The target is a HEAT repeat domain-containing protein from Streptomyces.

Target sequence: MTTAYERLLGTGFDGTPADDPYDVIWEGEDDPAHRDRVPGLTALLDDPAAACGERLLALIALVHWAEPAGYEAVVRAATTDPRAAFWYGWSTDRWFSQDDSYGHFCEAAVRSRELAEEKGTSRLRAATLRALVGLADREGFDSRLGDCLDAESVRDCLPGIRTAVERGLAGMRAGRRYHFDLETQLVGLAGAVTLVDEELAVELLRMLLDNAPSGRALRHAAGPVSRCQGPAGRALAAWLWDAGDDYVREVLGERQPADGDFRPDVKAG

Starting minibinder: LIDELIDALQQVNADRVDDFTQKKYEKMSKIYNDFATEYKDNIDDFTEEERELIERLLGKIKHKLKKRKKVIRKR

Predicted structure:
Amino acid sequence: MTTAYERLLGTGFDGTPADDPYDVIWEGEDDPAHRDRVPGLTALLDDPAAACGERLLALIALVHWAEPAGYEAVVRAATTDPRAAFWYGWSTDRWFSQDDSYGHFCEAAVRSRELAEEKGTSRLRAATLRALVGLADREGFDSRLGDCLDAESVRDCLPGIRTAVERGLAGMRAGRRYHFDLETQLVGLAGAVTLVDEELAVELLRMLLDNAPSGRALRHAAGPVSRCQGPAGRALAAWLWDAGDDYVREVLGERQPADGDFRPDVKAG
Amino acid sequence: LIDELIDALQQVNADRVDDFTQKKYEKMSKIYNDFATEYKDNIDDFTEEERELIERLLGKIKHKLKKRKKVIRKR
């Protein structure tokens, strides 16, 4: 007996079995046949008797495929009570103790741009990304936030990004504990700002990196800082070269423009 | 082995998705394969809890690399 989940996300569009539901989801981004599966996935998402993991994958698929039902479910959860959603905590394992569902939604929403244009759901996509950015200082995205946002989305979400960085920084300086690595997440988010406003990005990164940053946070700063061309950004790159590890130095060396030397800035630290 | 896998996962996560190069993909794929082989060749050296964690880390790395490769191919 074949379950609804097996038909919808366990089977490719050519009828072959799919062990990884993401193979079906990614194939559907480029295959109009995905539209035939939308009613079934919507019903699966809405079925409280269905397994949480299957319902969550249905939601992820609907967001990847730019469907209003997917976008609206994410916005509703993110703007009311993100921890009351049926998926919260389901994907957490005993080793990492972190829900990563909101990161999957963010990746899905970013990837859905072309389908959202085709389906006329771009406004809902933008609302979804704004709602998710609004969670950036409260929920972990497992490196699926600042590291995946495109320039258009960063520009649209810029007020929310500033707010999340400011609130998260204030909370960390006040000694609040977070169930996820907030410092690294905000560094990644601030780093994404380099796509649209290098001066603002450097300002935000300097605030985040001023307070004894972790090695992991420094790794996330390396790419964005390596592309900075102004004097403040280059000074930050020089400091980061000295403060970071071999990974950081490799990234800085591979991506620096050809106009100068990396020199450690020992005063930033 | 476990600390090395955690480090590898962090390296995959540190770059922006759009900036993840084919060269980086090949480097991290080789690291993944080397650790997977080391684990498989020495599986009896690990407790059941260690095996579960190692397999979880390997799975997370593989999944993230698969997503990164998908983005590279679209460029």
């Amino acid at each position: 007996m074949t379950t609804a989940y097996e038909r919808l996300l366990g089977t490719g569009f050519d009828g072959t079995p799919a062990d990884d539901p993401y193979d079906v989801i990614w194939e559907g981004e480029d295959d109009p046949a995905h539209r035939d599966r939308v009613p079934g996935l919507t019903a699966l998402l809405d079925d409280p008797a269905a397994a949480c993991g299957e319902r969550l994958l249905a939601l992820i698929a609907l967001v990847h495929w730019a469907e209003p039902a997917g976008y609206e479910a994410v916005v509703r959860a993110a703007t009311t009570d993100p921890r009351a959603a049926f998926w919260y905590g389901w994907s957490t394992d005993r080793w990492f103790s972190q829900d990563d569902s909101y990161g999957h939604f963010c990746e899905a929403a970013v990837r859905s741009r072309e389908l959202a244009e085709e389906k006329g759901t771009s406004r809902l996509r933008a609302a979804t990304l704004r709602a998710l950015v609004g969670l950036a200082d409260r929920e972990g995205f497992d490196s699926r936030l600042g590291d995946c946002l495109d320039a258009e989305s960063v520009r649209d979400c810029l007020p929310g990004i500033r707010t999340a960085v400011e609130r998260g920084l204030a909370g960390m300086r006040a000694g609040r504990r977070y169930h996820f690595d907030l410092e690294t997440q905000l560094v990644g988010l601030a780093g994404a700002v380099t796509l649209v406003d290098e001066e603002l990005a450097v300002e935000l990164l300097r605030m985040l990196l001023d307070n004894a940053p972790s090695g992991r946070a420094l790794r996330h700063a390396a790419g964005p800082v390596s592309r900075c061309q102004g004097p403040a950004g280059r000074a930050l790159a020089a400091w980061l070269w000295d403060a970071g590890d071999d990974y950081v130095r490799e990234v800085l060396g591979e991506r620096q423009p050809a106009d100068g030397d990396f020199r450690p800035d020992v005063k930033a630290g | 082995l476990i600390d090395e896998l955690i480090d590898a996962l962090q390296q995959v996560n540190a770059d922006r998705v759009d900036d993840f190069t084919q060269k980086k993909y090949e480097k991290m794929s080789k690291i993944y394969n080397d650790f997977a082989t080391e684990y498989k060749d020495n599986i009896d050296d690990f407790t059941e809890e260690e095996r579960e964690l190692i397999e979880r880390l390997l799975g997370k790395i593989k999944h993230k690399l698969k997503k990164r490769k998908k983005v590279i191919r679209k460029r």

All structures and binding outcomes described here are predicted by computation rather than measured.

The first design makes two substitutions in the starting binder, R16K and E52Q. R16, in a loop, hydrogen-bonds to the backbone of target G146 and L149, while E52, in helix 3, pairs with target R94 and rests against W95. Computed binding goes down sharply. The variant cannot be placed reliably on the target, possibly because lysine lacks arginine's spread of hydrogen-bond donors or because glutamine cannot form a salt bridge.

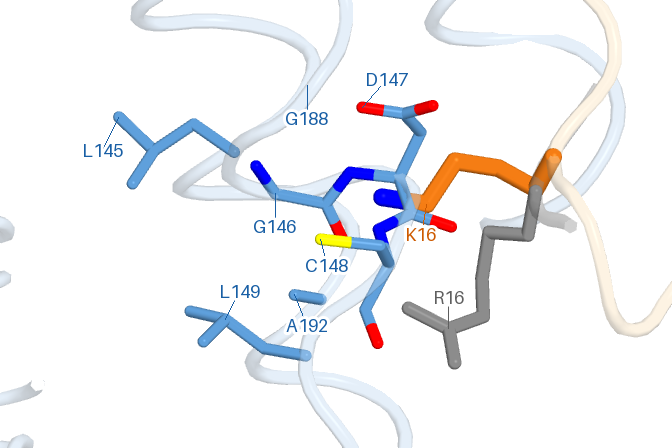
R16K overlaid on the starting pose near target G146, D147 and L149, with the old side chain gray, the new one orange and target residues blue. Dashes in these pictures mark polar contacts in a single prediction; the text counts only contacts that most of the models share.

A14L and H63V are also made in the starting binder. A14, in helix 1, sits against target R219 and Y247, and H63, in helix 3, touches target Y22. This design underperforms by a wide margin in silico and has no dependable binding geometry. Leucine may crowd a site sized for alanine, although valine, a poor helix former, could equally be responsible.

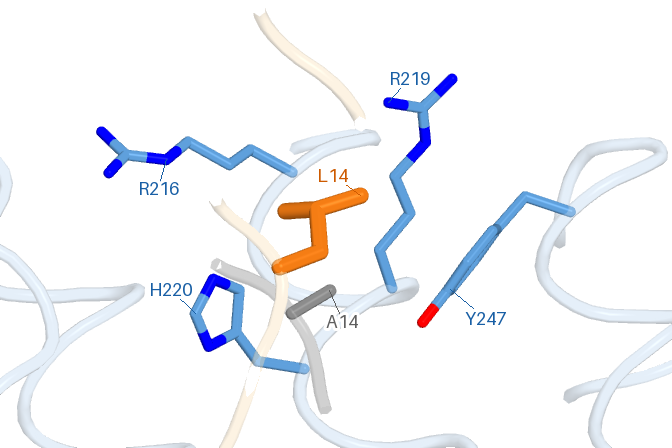
A14L overlaid on the starting pose beside target R216, R219, H220 and Y247.

R56F replaces a helix 3 arginine that forms a salt bridge with target D93 and lies against F96. The modelled interface improves, and this design becomes the current lead. The phenylalanine keeps contact with target D93 and F96 and adds W95. A ring nestled among these aromatic residues is probably worth more than the charge pair it displaces.

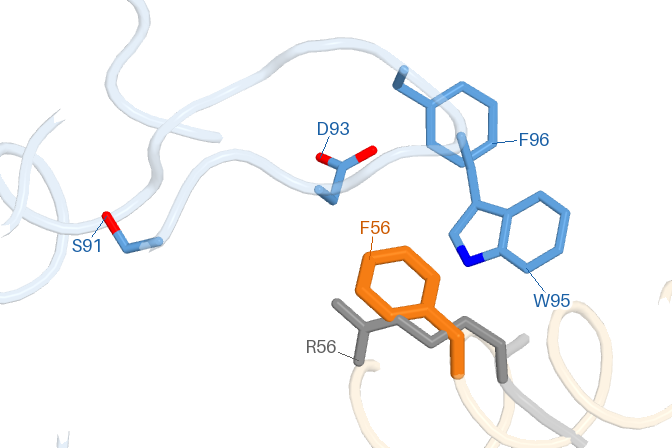
R56F with target D93, W95 and F96.

On the R56F background, D7Y and E49Y exchange acids for tyrosines. D7, in helix 1, is salt-bridged to target R219, and E49, in helix 3, leans on target W95. Predicted affinity is much lower. No trustworthy complex emerges, so the loss of the charge pair with target R219 is only one plausible cause.

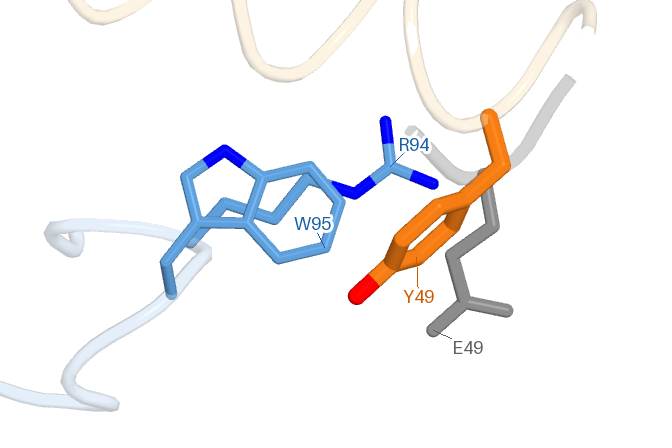
E49Y with target R94 and W95.

The next design alters helix 3 with L57A and K64L. L57 contacts target F96, while K64 engages both the side chain and backbone of target D142, close to R144. The modelled interface deteriorates markedly. Neither new residue holds a consistent contact, and binder E49 and E52 slip off target W95, suggesting that the helix loosens beyond the substituted sites.

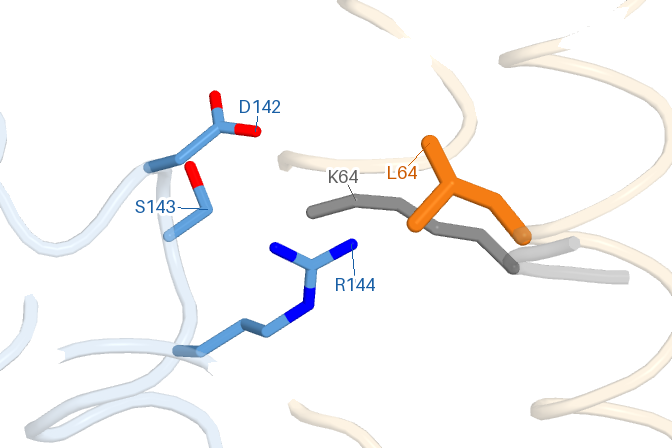
K64L with target D142, S143 and R144.

V17R is combined with H63F. V17, in the loop, makes a backbone-to-backbone hydrogen bond with target D147 and touches C148; H63 lies among target Y22, W26 and H104 in the current lead. Computed binding goes down steeply. Binder R17 preserves the valine's contacts, but F63 loses target W26, and packing on target W95 and F96 thins. The added arginine may be repelled by nearby target arginines, though the contacts do not fully explain so large a drop.

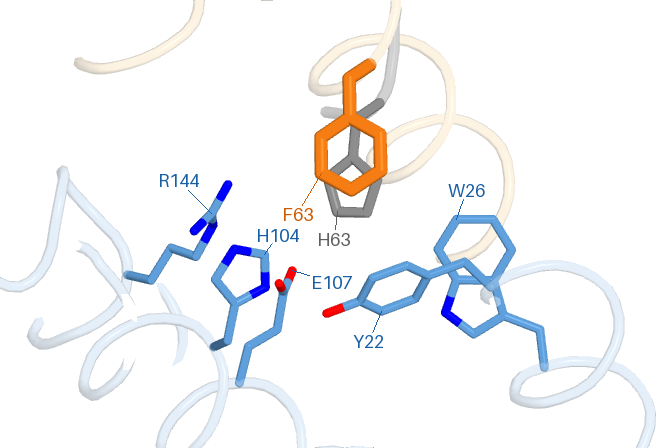
H63F with target Y22, W26 and H104.

Q10D and K70Y change separate helices. Q10, in helix 1, rests on target R216, whereas K70, in helix 3, only grazes target W26 and D30. The design outperforms the current lead in silico, and both substitutions are carried forward with R56F. Binder D10 forms salt bridges with target R216 and R219, and Y70 lies against target W26 and E29, hydrogen-bonding to the former's backbone and the latter's side chain. Charge complementarity, aromatic packing or both could account for the gain.

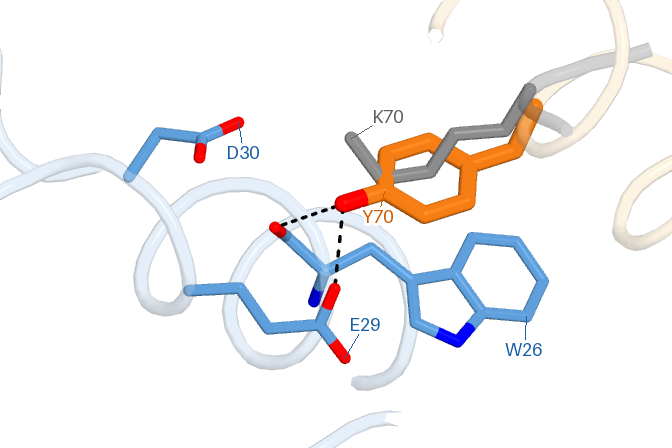
K70Y with target W26, E29 and D30.

K24I, made alone, replaces a helix 2 lysine that has only marginal contact with target Y247. Predicted affinity is far lower, and the binder finds no well-defined position. That faint contact does not explain the result. The lysine may contribute attraction to the acidic target surface around E250, or help the binder keep its shape.

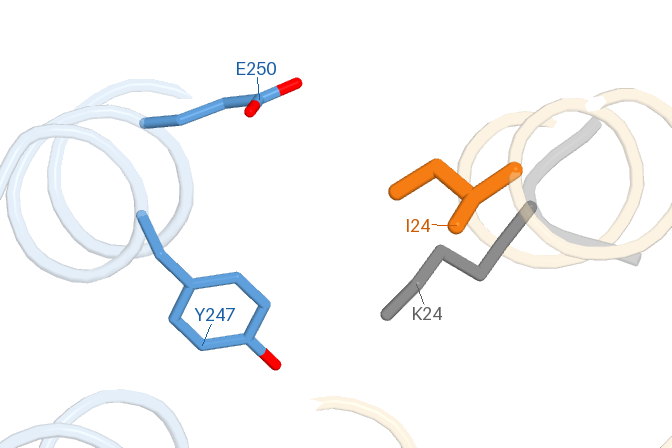
K24I overlaid on the earlier design's pose near target Y247 and E250.

F56M and K64Q come next. F56 sits against target D93, W95 and F96, and K64 pairs with target D142. The modelled interface deteriorates. Methionine merely brushes target D93 and W95, and glutamine gives up D142 for a glancing contact with R144. A flexible chain probably covers the aromatic patch less well than a ring, but the lost charge may also matter.

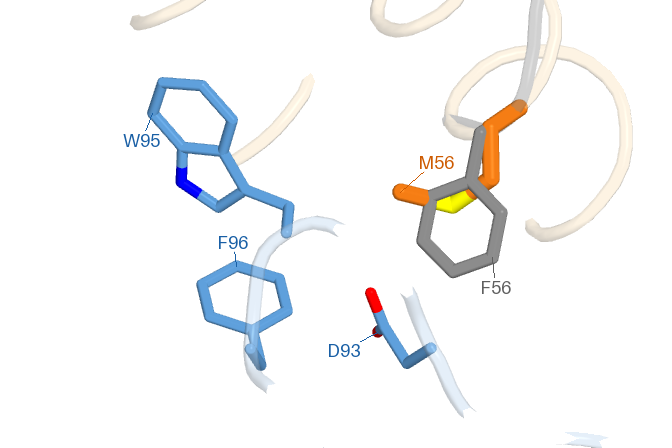
F56M with target D93, W95 and F96.

Another design pairs D15I with K67S. D15, in the loop, hydrogen-bonds to target Y247; K67, in helix 3, touches target W26 and E107 and lies near the positive R111. Computed binding goes up, making this the current lead, with both substitutions retained. Binder S67 keeps target W26 and hydrogen-bonds to E107 and R111, while I15 hardly meets the target. Elsewhere, binder K24 gains a salt bridge to target E254, and binder K64 lets go of target D142. Trading charge repulsion for hydrogen bonds is a likely benefit, although the serine is not tested alone.

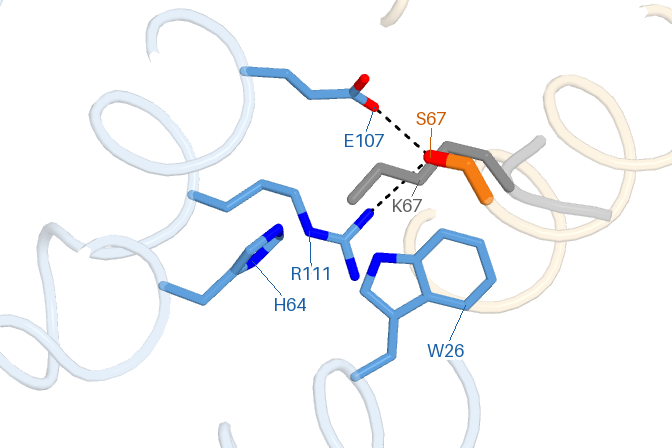
K67S with target W26, E107 and R111.

R16E and E52Y are then introduced. R16 hydrogen-bonds to the backbone of target G146 and L149 and lies along D147, L195 and P224, near the like-charged R227. E52 pairs with target R94 and touches W95. The design underperforms in silico. Binder E16 gains a salt bridge to target R227 but forfeits the backbone bonds, and Y52 simply rests on target R94. Together with the R16K design, this suggests that arginine's hydrogen bonding matters more than its charge, though both designs also remove E52.

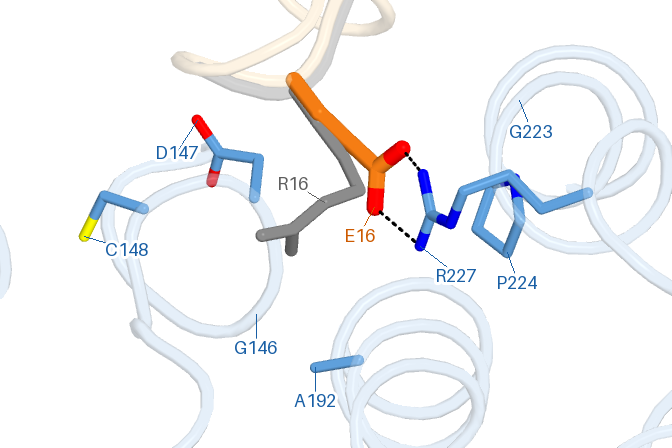
R16E with target G146, D147, P224 and R227.

H63F is now paired with K74Y. H63 contacts target Y22, W26 and H104, and K74, at the end of helix 3, forms salt bridges with target E29 and D30. Predicted affinity is lower than for the current lead. The phenylalanine keeps the histidine's partners and adds target R144, while the tyrosine touches and hydrogen-bonds to target D30. The cost may lie in the missing salt bridges or in the loss of histidine's polarity.

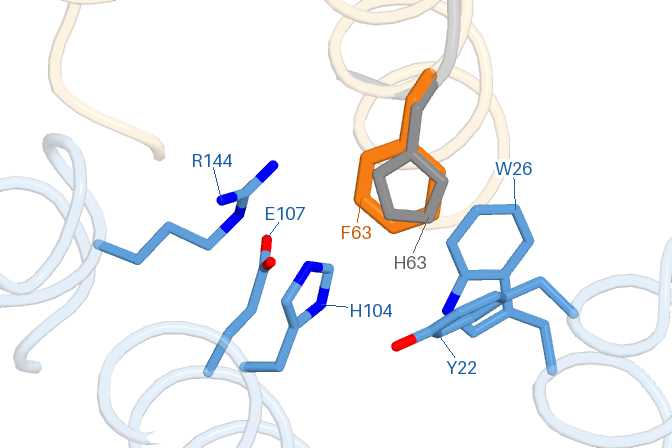
H63F with target Y22, W26, H104 and R144.

N13L and D18Y replace a helix 1 residue that touches target S143 and a loop residue salt-bridged to target R227, respectively. Computed binding goes down. Leucine still meets target S143, and tyrosine lies against target L195 and R227, hydrogen-bonding to the latter. Binder R16 also shifts, exchanging its bond to target L149 for bonds to the backbone of G188 and H220. The new contacts apparently do not repay the lost charge pair and the disturbance to the loop.

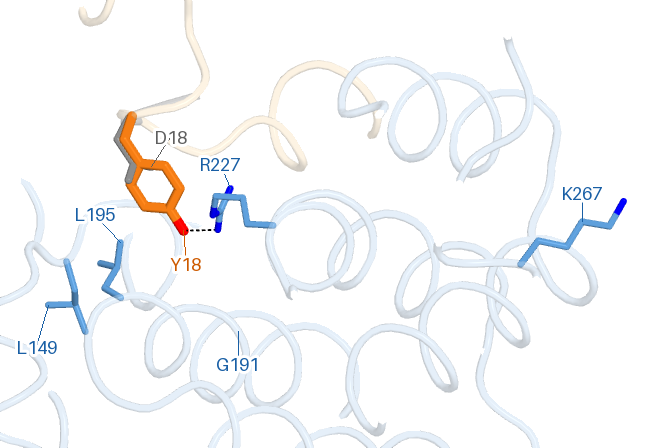
D18Y with target L149, L195 and R227.

A further design combines H63F with Y70F. H63 occupies its site among target Y22, W26 and H104, while Y70 now rests on target W26 and E27 and hydrogen-bonds to D23 and E27. In silico, the design underperforms. Binder F63 again adds target R144, and F70 retains only target W26. The tyrosine hydroxyl is probably useful, but H63F appears only in designs with lower predicted affinity and may share the responsibility.

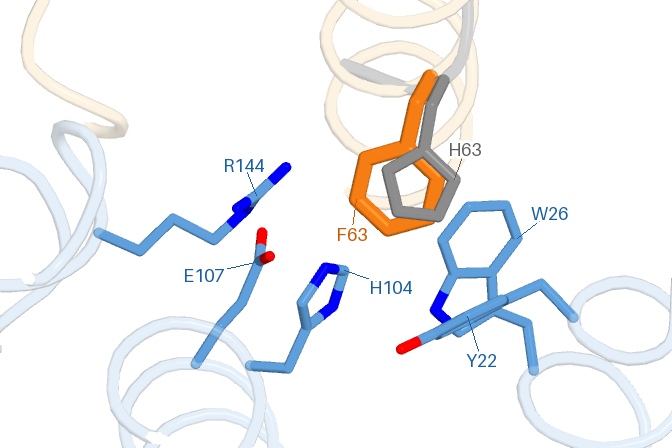
H63F amid target Y22, W26, H104, E107 and R144.

D18A and L57K change the loop aspartate that pairs with target R227 and the helix 3 leucine that touches target F96. The modelled interface deteriorates. Alanine makes no lasting contact, and binder R16 loses its bond to target L149, while binder K57 and K60 each pair with target D93. These salt bridges seem a poor exchange for hydrophobic packing and a secured loop.

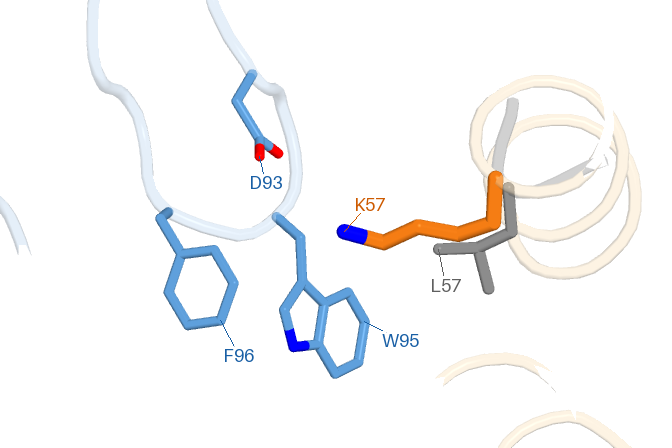
L57K with target D93, W95 and F96.

D10E and V17W enlarge two side chains. D10 is salt-bridged to target R216, and V17 bonds through its backbone to target D147 while touching C148. Predicted affinity is lower. Both replacements keep those contacts, and tryptophan also reaches target E107 and R111. Binder K64 moves from target D147 back to D142, and binder E52 leaves target W95. The bulky ring may nudge helix 3, but the contacts give no clear cause.

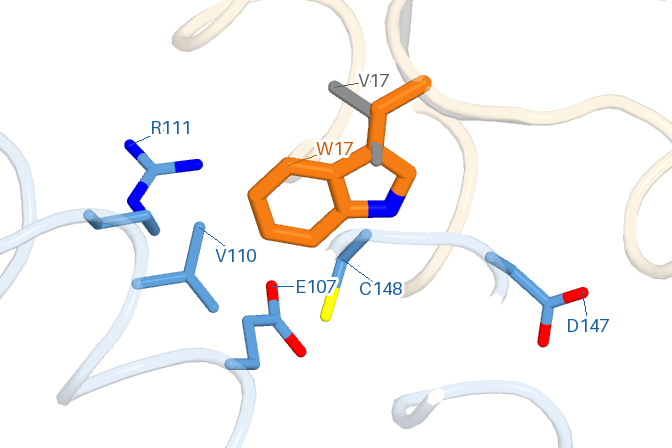
V17W with target E107, R111, D147 and C148.

The best design overall carries Q10D, D15I, R56F, K67S and K70Y. It far outperforms the starting binder in silico, and its interface is predicted with confidence.

Final sequence: LIDELIDALDQVNAIRVDDFTQKKYEKMSKIYNDFATEYKDNIDDFTEEERELIEFLLGKIKHKLKSRKYVIRKR

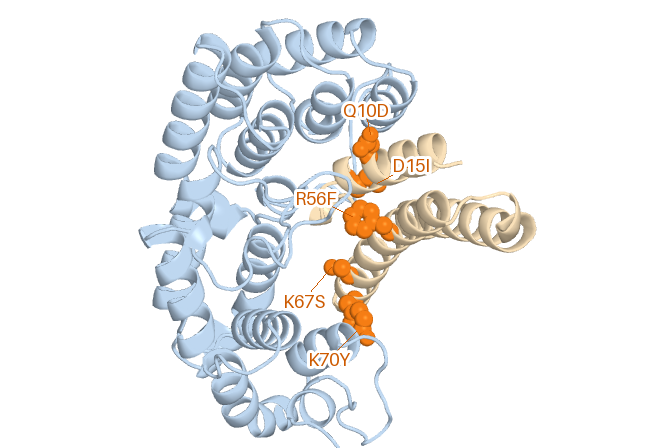
The final complex, with the target pale blue, the binder pale orange and side chains that differ from the start shown as orange spheres.

The predictions favor a binder whose helix 3 matches the target's aromatic patches and the charges around them. Phenylalanine at binder position 56, against target W95 and F96, is the only gain traced to a single substitution, and it is flanked by leucines at 53 and 57. Around target W26, the preferred binder residues are histidine at 63, a small hydrogen-bonding residue at 67 and tyrosine at 70. Lysines at binder positions 60, 64, 66 and 74 meet target acids, while E52 pairs with target R94.

In helix 1 and the loop, the predictions favor aspartates at binder positions 7 and 10 for target R219 and R216, and at 18 and 19 for target R227. They also favor compact residues at binder positions 14 and 17, arginine at 16 to grip the target backbone, and, in helix 2, lysine rather than isoleucine at 24. Changes to avoid, inferred from paired substitutions, are added bulk at 14 or 17, a nonpolar residue at 63, and loss of charge at 7, 18, 52, 64 or 74. An extra salt bridge or a larger side chain does not by itself raise predicted affinity, particularly when it displaces backbone hydrogen bonds or hydrophobic packing.